The target is restriction endonuclease subunit S from Lachnospiraceae.

Target sequence: MNKWTYTTLGKISEIITGPFGSQLHQSDYVEQGIPVVMPQDIDNRKVNYASINYVSNEDAIRLERYKTIINDILYARRGDVEKHAFIKEKDNGVLCGTGCLRVRITTSEVEPEFISFFLNREETRKWLVTHAVGTNMPNLNTDILSDVPIAYPLLEEQRRIVQVLNSLDEKIALNSAVNDNLPHQSLMVA

Starting minibinder sequence: MSEIRKKLEKAYEVIQEIMINFLLAASEEGDEELTEEAWKFFEKVAAELIKAFDEDEEERRRRR

This is the structural model for those sequences.
Amino acid sequence: MNKWTYTTLGKISEIITGPFGSQLHQSDYVEQGIPVVMPQDIDNRKVNYASINYVSNEDAIRLERYKTIINDILYARRGDVEKHAFIKEKDNGVLCGTGCLRVRITTSEVEPEFISFFLNREETRKWLVTHAVGTNMPNLNTDILSDVPIAYPLLEEQRRIVQVLNSLDEKIALNSAVNDNLPHQSLMVA
Amino acid sequence: MSEIRKKLEKAYEVIQEIMINFLLAASEEGDEELTEEAWKFFEKVAAELIKAFDEDEEERRRRR
């Protein structure tokens, strides 16, 4: 019988805010460079690059404190505060933007990707919406995010859960990309 | 649009939502047999769902 451990997100992670407005201005954005994840770029555990902002390599070095690594979790500080992005290999090194919070798991007792799936549960999303400050524009801070209830089984079981859920998640992501790019024009030409 | 694909994606959303909740609840009850049955169920459903996605992909590629 494997008992689950109960804790809070703050006890298993380091949480920081993105840069203040004095550190990253709209005039710093460039057409190509290092992506900066803003609240609107967070969609269902993924970073959406369609309209993402970039900064120069020089500015990314200056803002290195806000750089993500694989297995980081980014939350929107305003708006859809219940949504997060999980940083995978393809996202490695994107910056946590001004309107975001970065969560970095700090214990070997948890698999970061398990925590991402746990946080995506309806119960956790409702918890975040309920505890966020404001009615029309919910606002999240590091204290609120630190208090998010977490439960996890032994690491081996976490990995087993991740294997199941991630295999399905990857299958759906691949199918969505193929569906959007179906070559109807190629079929017509032939 | 593929109605089968929409149903498969919905099925995944349901699995994602309930798997962790169910395993947690089974652990809270201390029911080891229920926990083992839940694992068999979710792993089986995931395998069948992946198979269904693969079959849909093959059907769509053949229509090109």

All structures and effects on binding here are computed, so they are plausible estimates rather than measurements.

Problem: With the starting binder as the working design, what do Q16N and L49F do?

Solution: The variant is predicted to bind more weakly and is set aside. In the binder's first helix, Q16 rests against target F117, whereas the shorter asparagine meets L165 instead. In the second helix, phenylalanine keeps the leucine's contact with target L168. Lost reach at 16 or added bulk at 49 could be responsible.

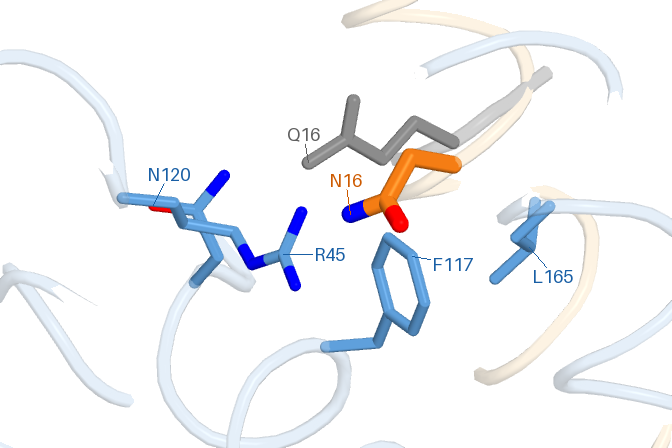
Q16N is shown near target F117, N120 and L165, with the old side chain gray, the new one orange and target residues blue. The close-ups each come from a single predicted structure, whose polar contacts are dashed; the text follows the consensus of the predictions, so the two can differ.

Problem: How does the binder respond to M19Y and E28W, both in its first helix?

Solution: It is a much poorer predicted binder, and neither change is kept. Tyrosine meets the same target residues as M19 (I161, V164 and L165), but a rigid, polar-tipped ring may suit this greasy patch less well than flexible methionine. Tryptophan gives up E28's hydrogen bond to target Y6 and only grazes that residue.

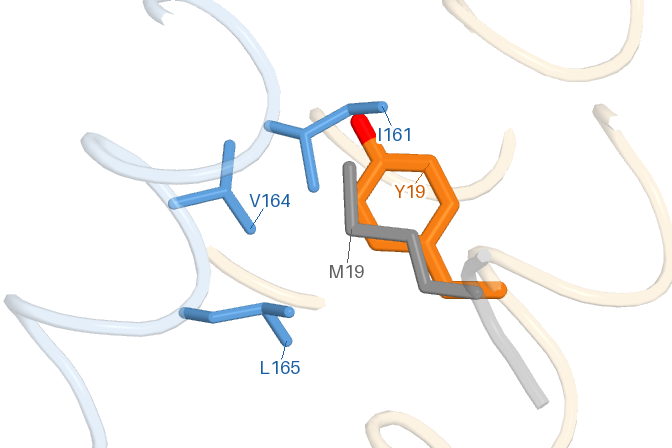
M19Y is shown with target I161, V164 and L165.

Problem: What follows from W39F and E43L in the second helix?

Solution: Predicted binding is weaker, so the working design stands. Phenylalanine lies against target R160 and I161, as tryptophan does. Leucine, however, cannot form E43's salt bridge with R160 and hardly reaches target V164. That lost charge pair is the likelier cost, even though binder E36 now pairs with R160.

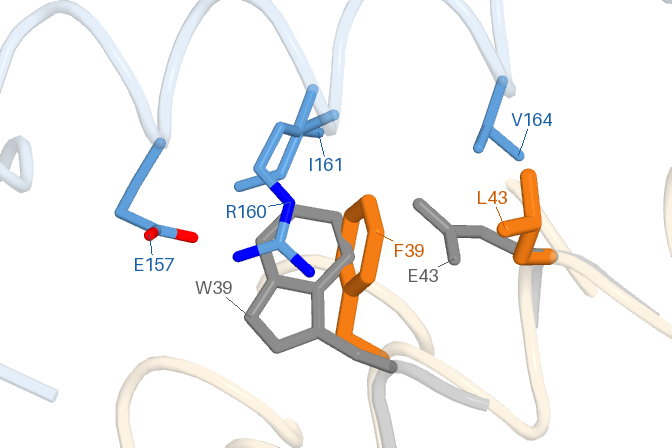
W39F and E43L are shown with target E157, R160, I161 and V164.

Problem: What happens with F53N in the second helix and R64Y at the binder's tail?

Solution: The variant is predicted to bind about as tightly and is not adopted. Asparagine trades F53's packing against target K171 and I172 for a hydrogen bond to N175. New hydrogen bonds from binder E9 to target S176 and binder E57 to target N175 may help compensate. R64 only brushes target V178, and tyrosine finds no lasting partner.

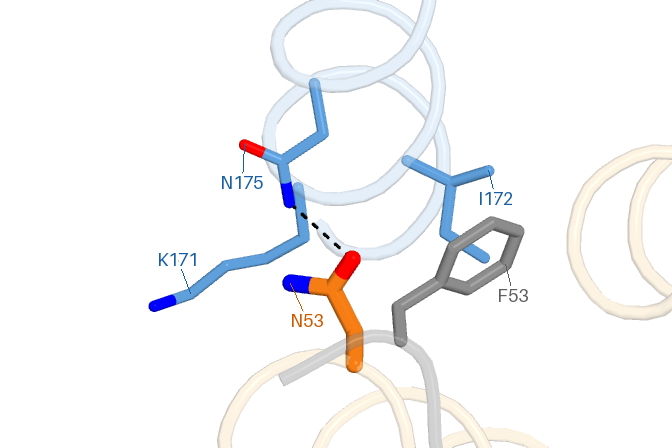
F53N is shown with target K171, I172 and N175.

Problem: Do R5K in the first helix and E57Y in the second make a difference?

Solution: Predicted binding is essentially unchanged, and the working design stays. Lysine still leans on target N175 but loses R5's hydrogen bonds to the N175 backbone and S176. Tyrosine settles against target V178, whereas E57 only skims K171 and N175. The loss and gain may cancel, or both may be minor.

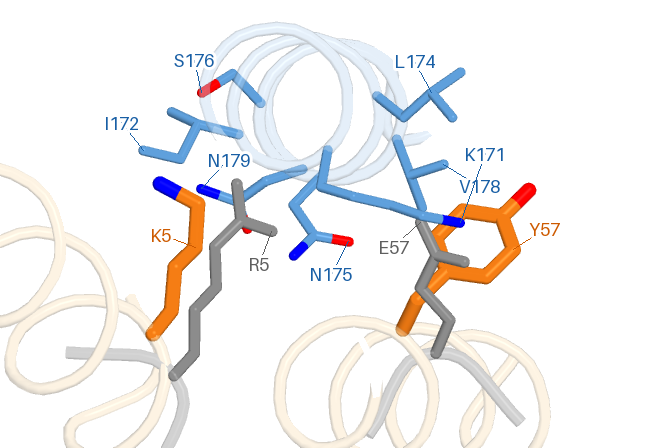
R5K and E57Y are shown with target N175, S176 and V178.

Problem: What about E32D and R60K, which both preserve charge?

Solution: This is an equally good predicted binder, and it is not carried forward. In the second helix, E32 hydrogen-bonds to the backbone of target M1, which the shorter aspartate scarcely reaches. Near the binder's tail, lysine loses R60's glancing contact with target N175 and N179. These peripheral contacts seem to matter little.

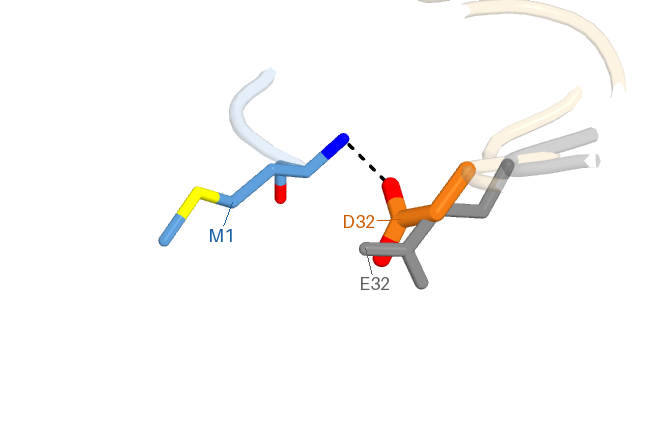
E32D is shown with target M1.

Problem: How do R5F and E57L fare together?

Solution: The variant is predicted to bind more tightly and becomes the working design. Phenylalanine lies against target N175 without arginine's hydrogen bonds. Leucine replaces a loosely engaged glutamate and nestles against target L174 and V178, while binder Q16 gains a hydrogen bond to target N120. Nonpolar coverage of this end of the target helix plausibly helps, although neither change can be credited alone. Since tyrosine at 57 also reaches V178 in a neutral variant, the particular side chains probably matter.

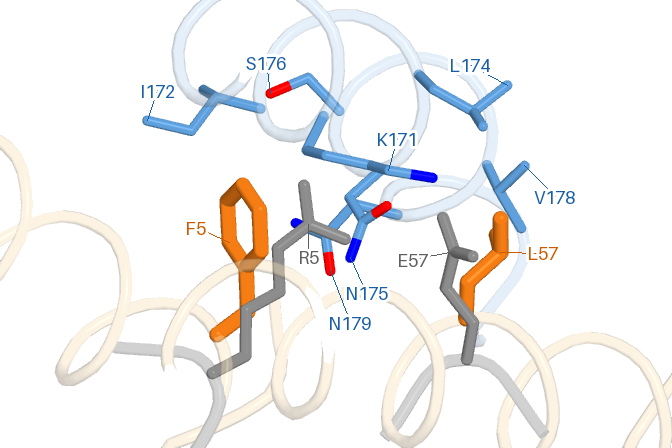
R5F and E57L are shown with target L174, N175, S176 and V178.

Problem: What comes of L24E in the first helix and W39Y in the second?

Solution: The variant is predicted to bind about as well as the working design, which is retained. L24 touches target W4 and A151; glutamate keeps W4, leaves A151 and hydrogen-bonds to Y6. Tyrosine preserves W39's contacts with target R160 and I161 and adds a hydrogen bond to E157. Both sites appear to tolerate a polar group that finds a partner.

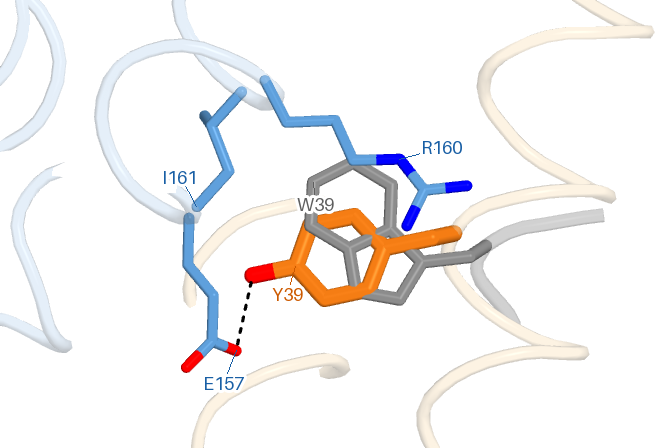
W39Y is shown with target E157, R160 and I161.

Problem: What is the effect of Y12R in the first helix with G30V in the loop between the helices?

Solution: The result is a poorer predicted binder and is discarded. Y12 lies across target L168, D169 and I172, hydrogen-bonding to D169 and the L165 backbone. Arginine makes a salt bridge with D169, but loses the backbone bond and brings its positive charge close to target R45, which may outweigh the gain. Valine adds contact with target K3, though it could strain a turn that favors glycine.

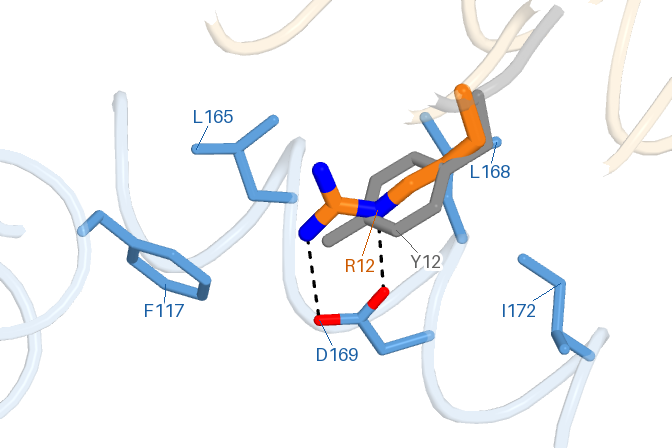
Y12R is shown with target L165, L168, D169 and I172.

Problem: Where do F5Y and E43F lead?

Solution: This variant is predicted to bind more weakly and is dropped. Tyrosine keeps F5's contact with target N175 and adds a hydrogen bond to the I172 backbone. Phenylalanine at 43 reaches target V164 but forfeits the R160 salt bridge, and binder A46 loses touch with target L168. Together with the E43L variant, this suggests that 43 needs its negative charge.

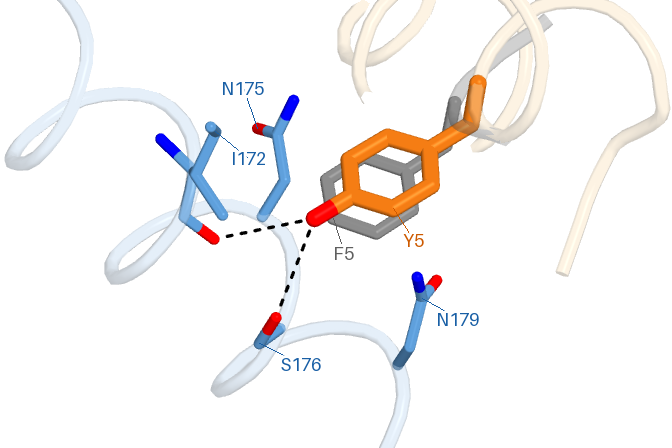
F5Y is shown with target I172 and N175.

Problem: And if F5Y is paired with L23Y in the first helix?

Solution: The variant is predicted to bind far more weakly, leaving the working design in place. Y5 again hydrogen-bonds to the backbone of target I172. Tyrosine at 23 keeps leucine's contact with target I161 and extends to M1 and W4, but nearby binder I20 loses target W4, F114 and I161. The larger ring probably displaces I20 from its hydrophobic seat. F5Y appears in both weaker variants, so it may contribute too.

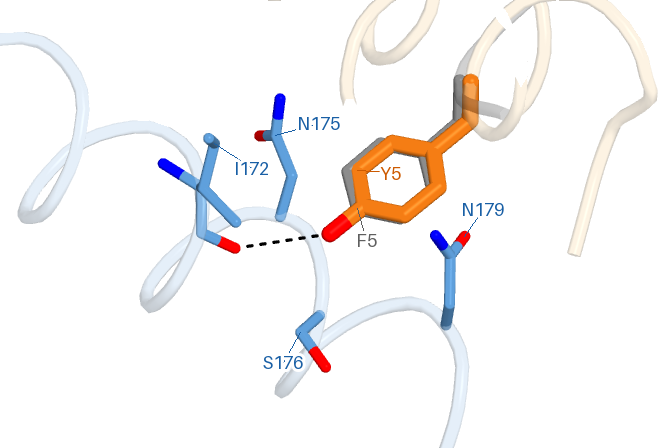
F5Y is shown with target I172, N175 and S176.

Problem: What happens when Y12V shrinks a side chain in the first helix and A46Y enlarges one in the second?

Solution: Predicted binding is much weaker, and both changes are left behind. Valine still touches target L168 and I172 but loses Y12's hydrogen bonds to D169 and the L165 backbone. Tyrosine at 46 spreads from target L168 onto V164 and L165, while binder M19 loses L165 and binder I20 loses target F114. Missing hydrogen bonds and crowding could both be at work.

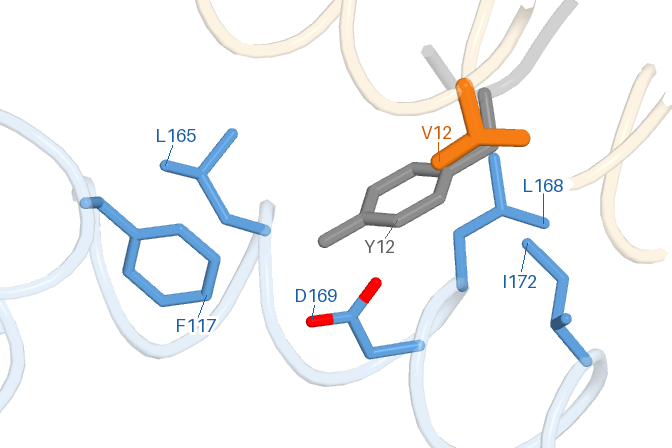
Y12V is shown with target L165, L168, D169 and I172.

Problem: How does the design take L24F and F53I?

Solution: It becomes a far poorer predicted binder, so the variant is rejected. Phenylalanine at 24 adds target Y6 to leucine's contacts with W4 and A151, but binder I20 loses target F114. In the working design, F53 covers target L168, K171, I172 and N175, with a backbone hydrogen bond to N175; isoleucine retains only K171. Because the F53N variant holds level, losing the ring is probably not the whole explanation. Isoleucine's branched shape or the bulk at 24 may matter.

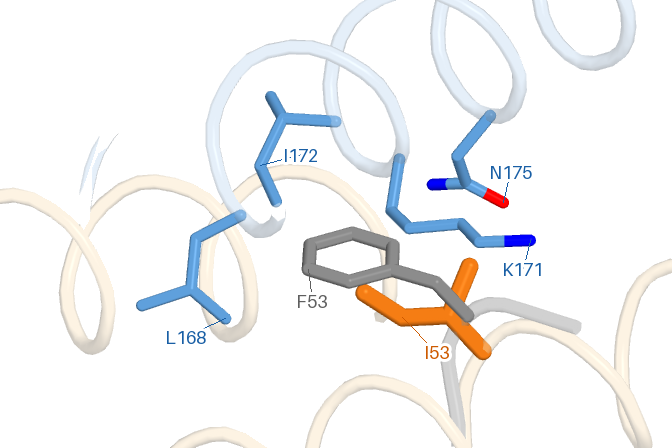
F53I is shown with target L168, K171, I172 and N175.

Problem: What do I4T, early in the first helix, and W39F do together?

Solution: The variant is a better predicted binder and takes over as the working design. Neither isoleucine nor threonine at 4 makes sustained contact with the target. Phenylalanine keeps W39's contacts with target R160 and I161 and adds E157. Binder E36 gains a salt bridge to R160, and binder E43 lies closer against it. The smaller ring may let these glutamates gather around the arginine, which would fit the weaker result when W39F accompanies E43L. Yet the neutral W39Y variant shows similar contacts, so they do not fully explain the gain, and I4T may contribute.

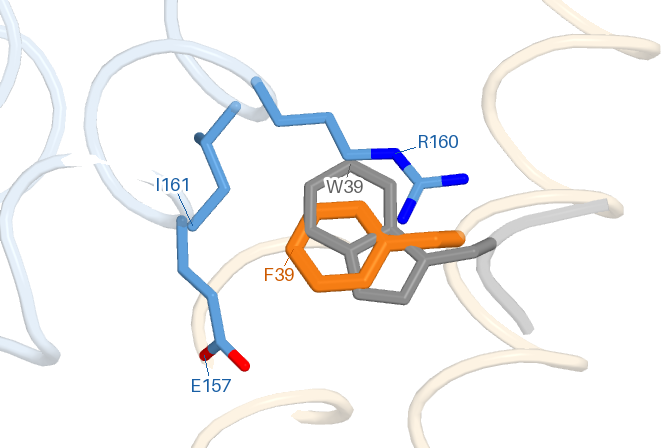
W39F is shown with target E157, R160 and I161.

Problem: What results from N21D in the first helix and A46L in the second?

Solution: The variant is predicted to bind much more weakly and is not kept. Aspartate turns N21's hydrogen bond with target R121 into a salt bridge, but sits near the like-charged target E123. Leucine adds target V164 to alanine's contact with L168, while binder M19 loses V164 and binder Y12 loses packing against target L165. As with A46Y, a larger residue seems to crowd its neighbors, although repulsion at 21 could also be costly.

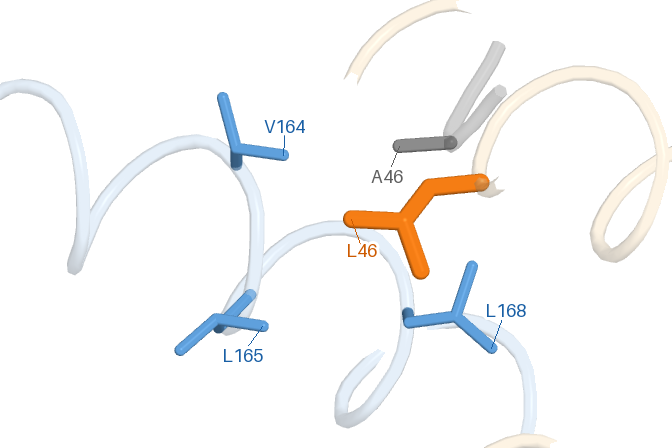
A46L is shown with target V164, L165 and L168.

The best design overall carries I4T, R5F, W39F and E57L and is predicted to bind more tightly than the start.

Final sequence: MSETFKKLEKAYEVIQEIMINFLLAASEEGDEELTEEAFKFFEKVAAELIKAFDEDLEERRRRR

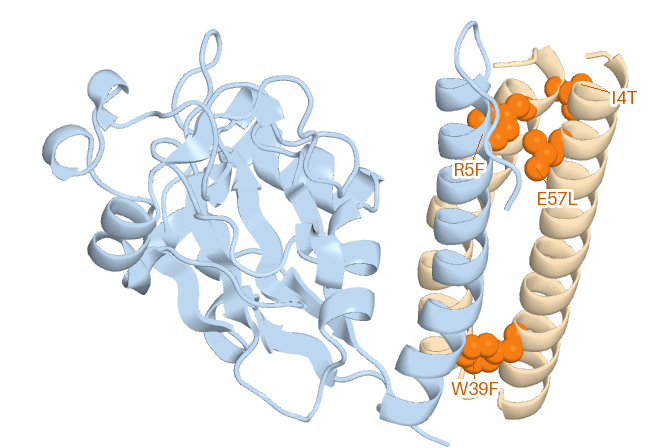
The whole final complex is shown with the target pale blue, the binder pale orange and the side chains that differ from the start as orange spheres.

The predictions favor a binder that covers the target's hydrophobic helical face with closely fitted side chains. Binder I20 sits among target W4, F114, F117, F118 and I161, flanked by flexible M19 and the leucines at 23 and 24. Small A46, with L49 and I50, covers target L168, and F53 lies against K171 and I172. Farther along, phenylalanine at 5 and leucine at 57 are favored together near target N175 and V178.

The favored polar contacts come from binder Y12, bonding to target D169 and the L165 backbone, Q16, reaching N120, and neutral N21, meeting R121. Target R160 appears best served by glutamate at 43, supported by E36 and a neighboring phenylalanine at 39. Binder positions 32, 60 and 64 seem forgiving.

Since every variant pairs two changes, the cautions are inferences. The predictions argue against extra bulk at 19, 23, 24 and 46, against removing the tyrosine at 12 or the charge at 43, and against salt bridges that bring like charges together nearby.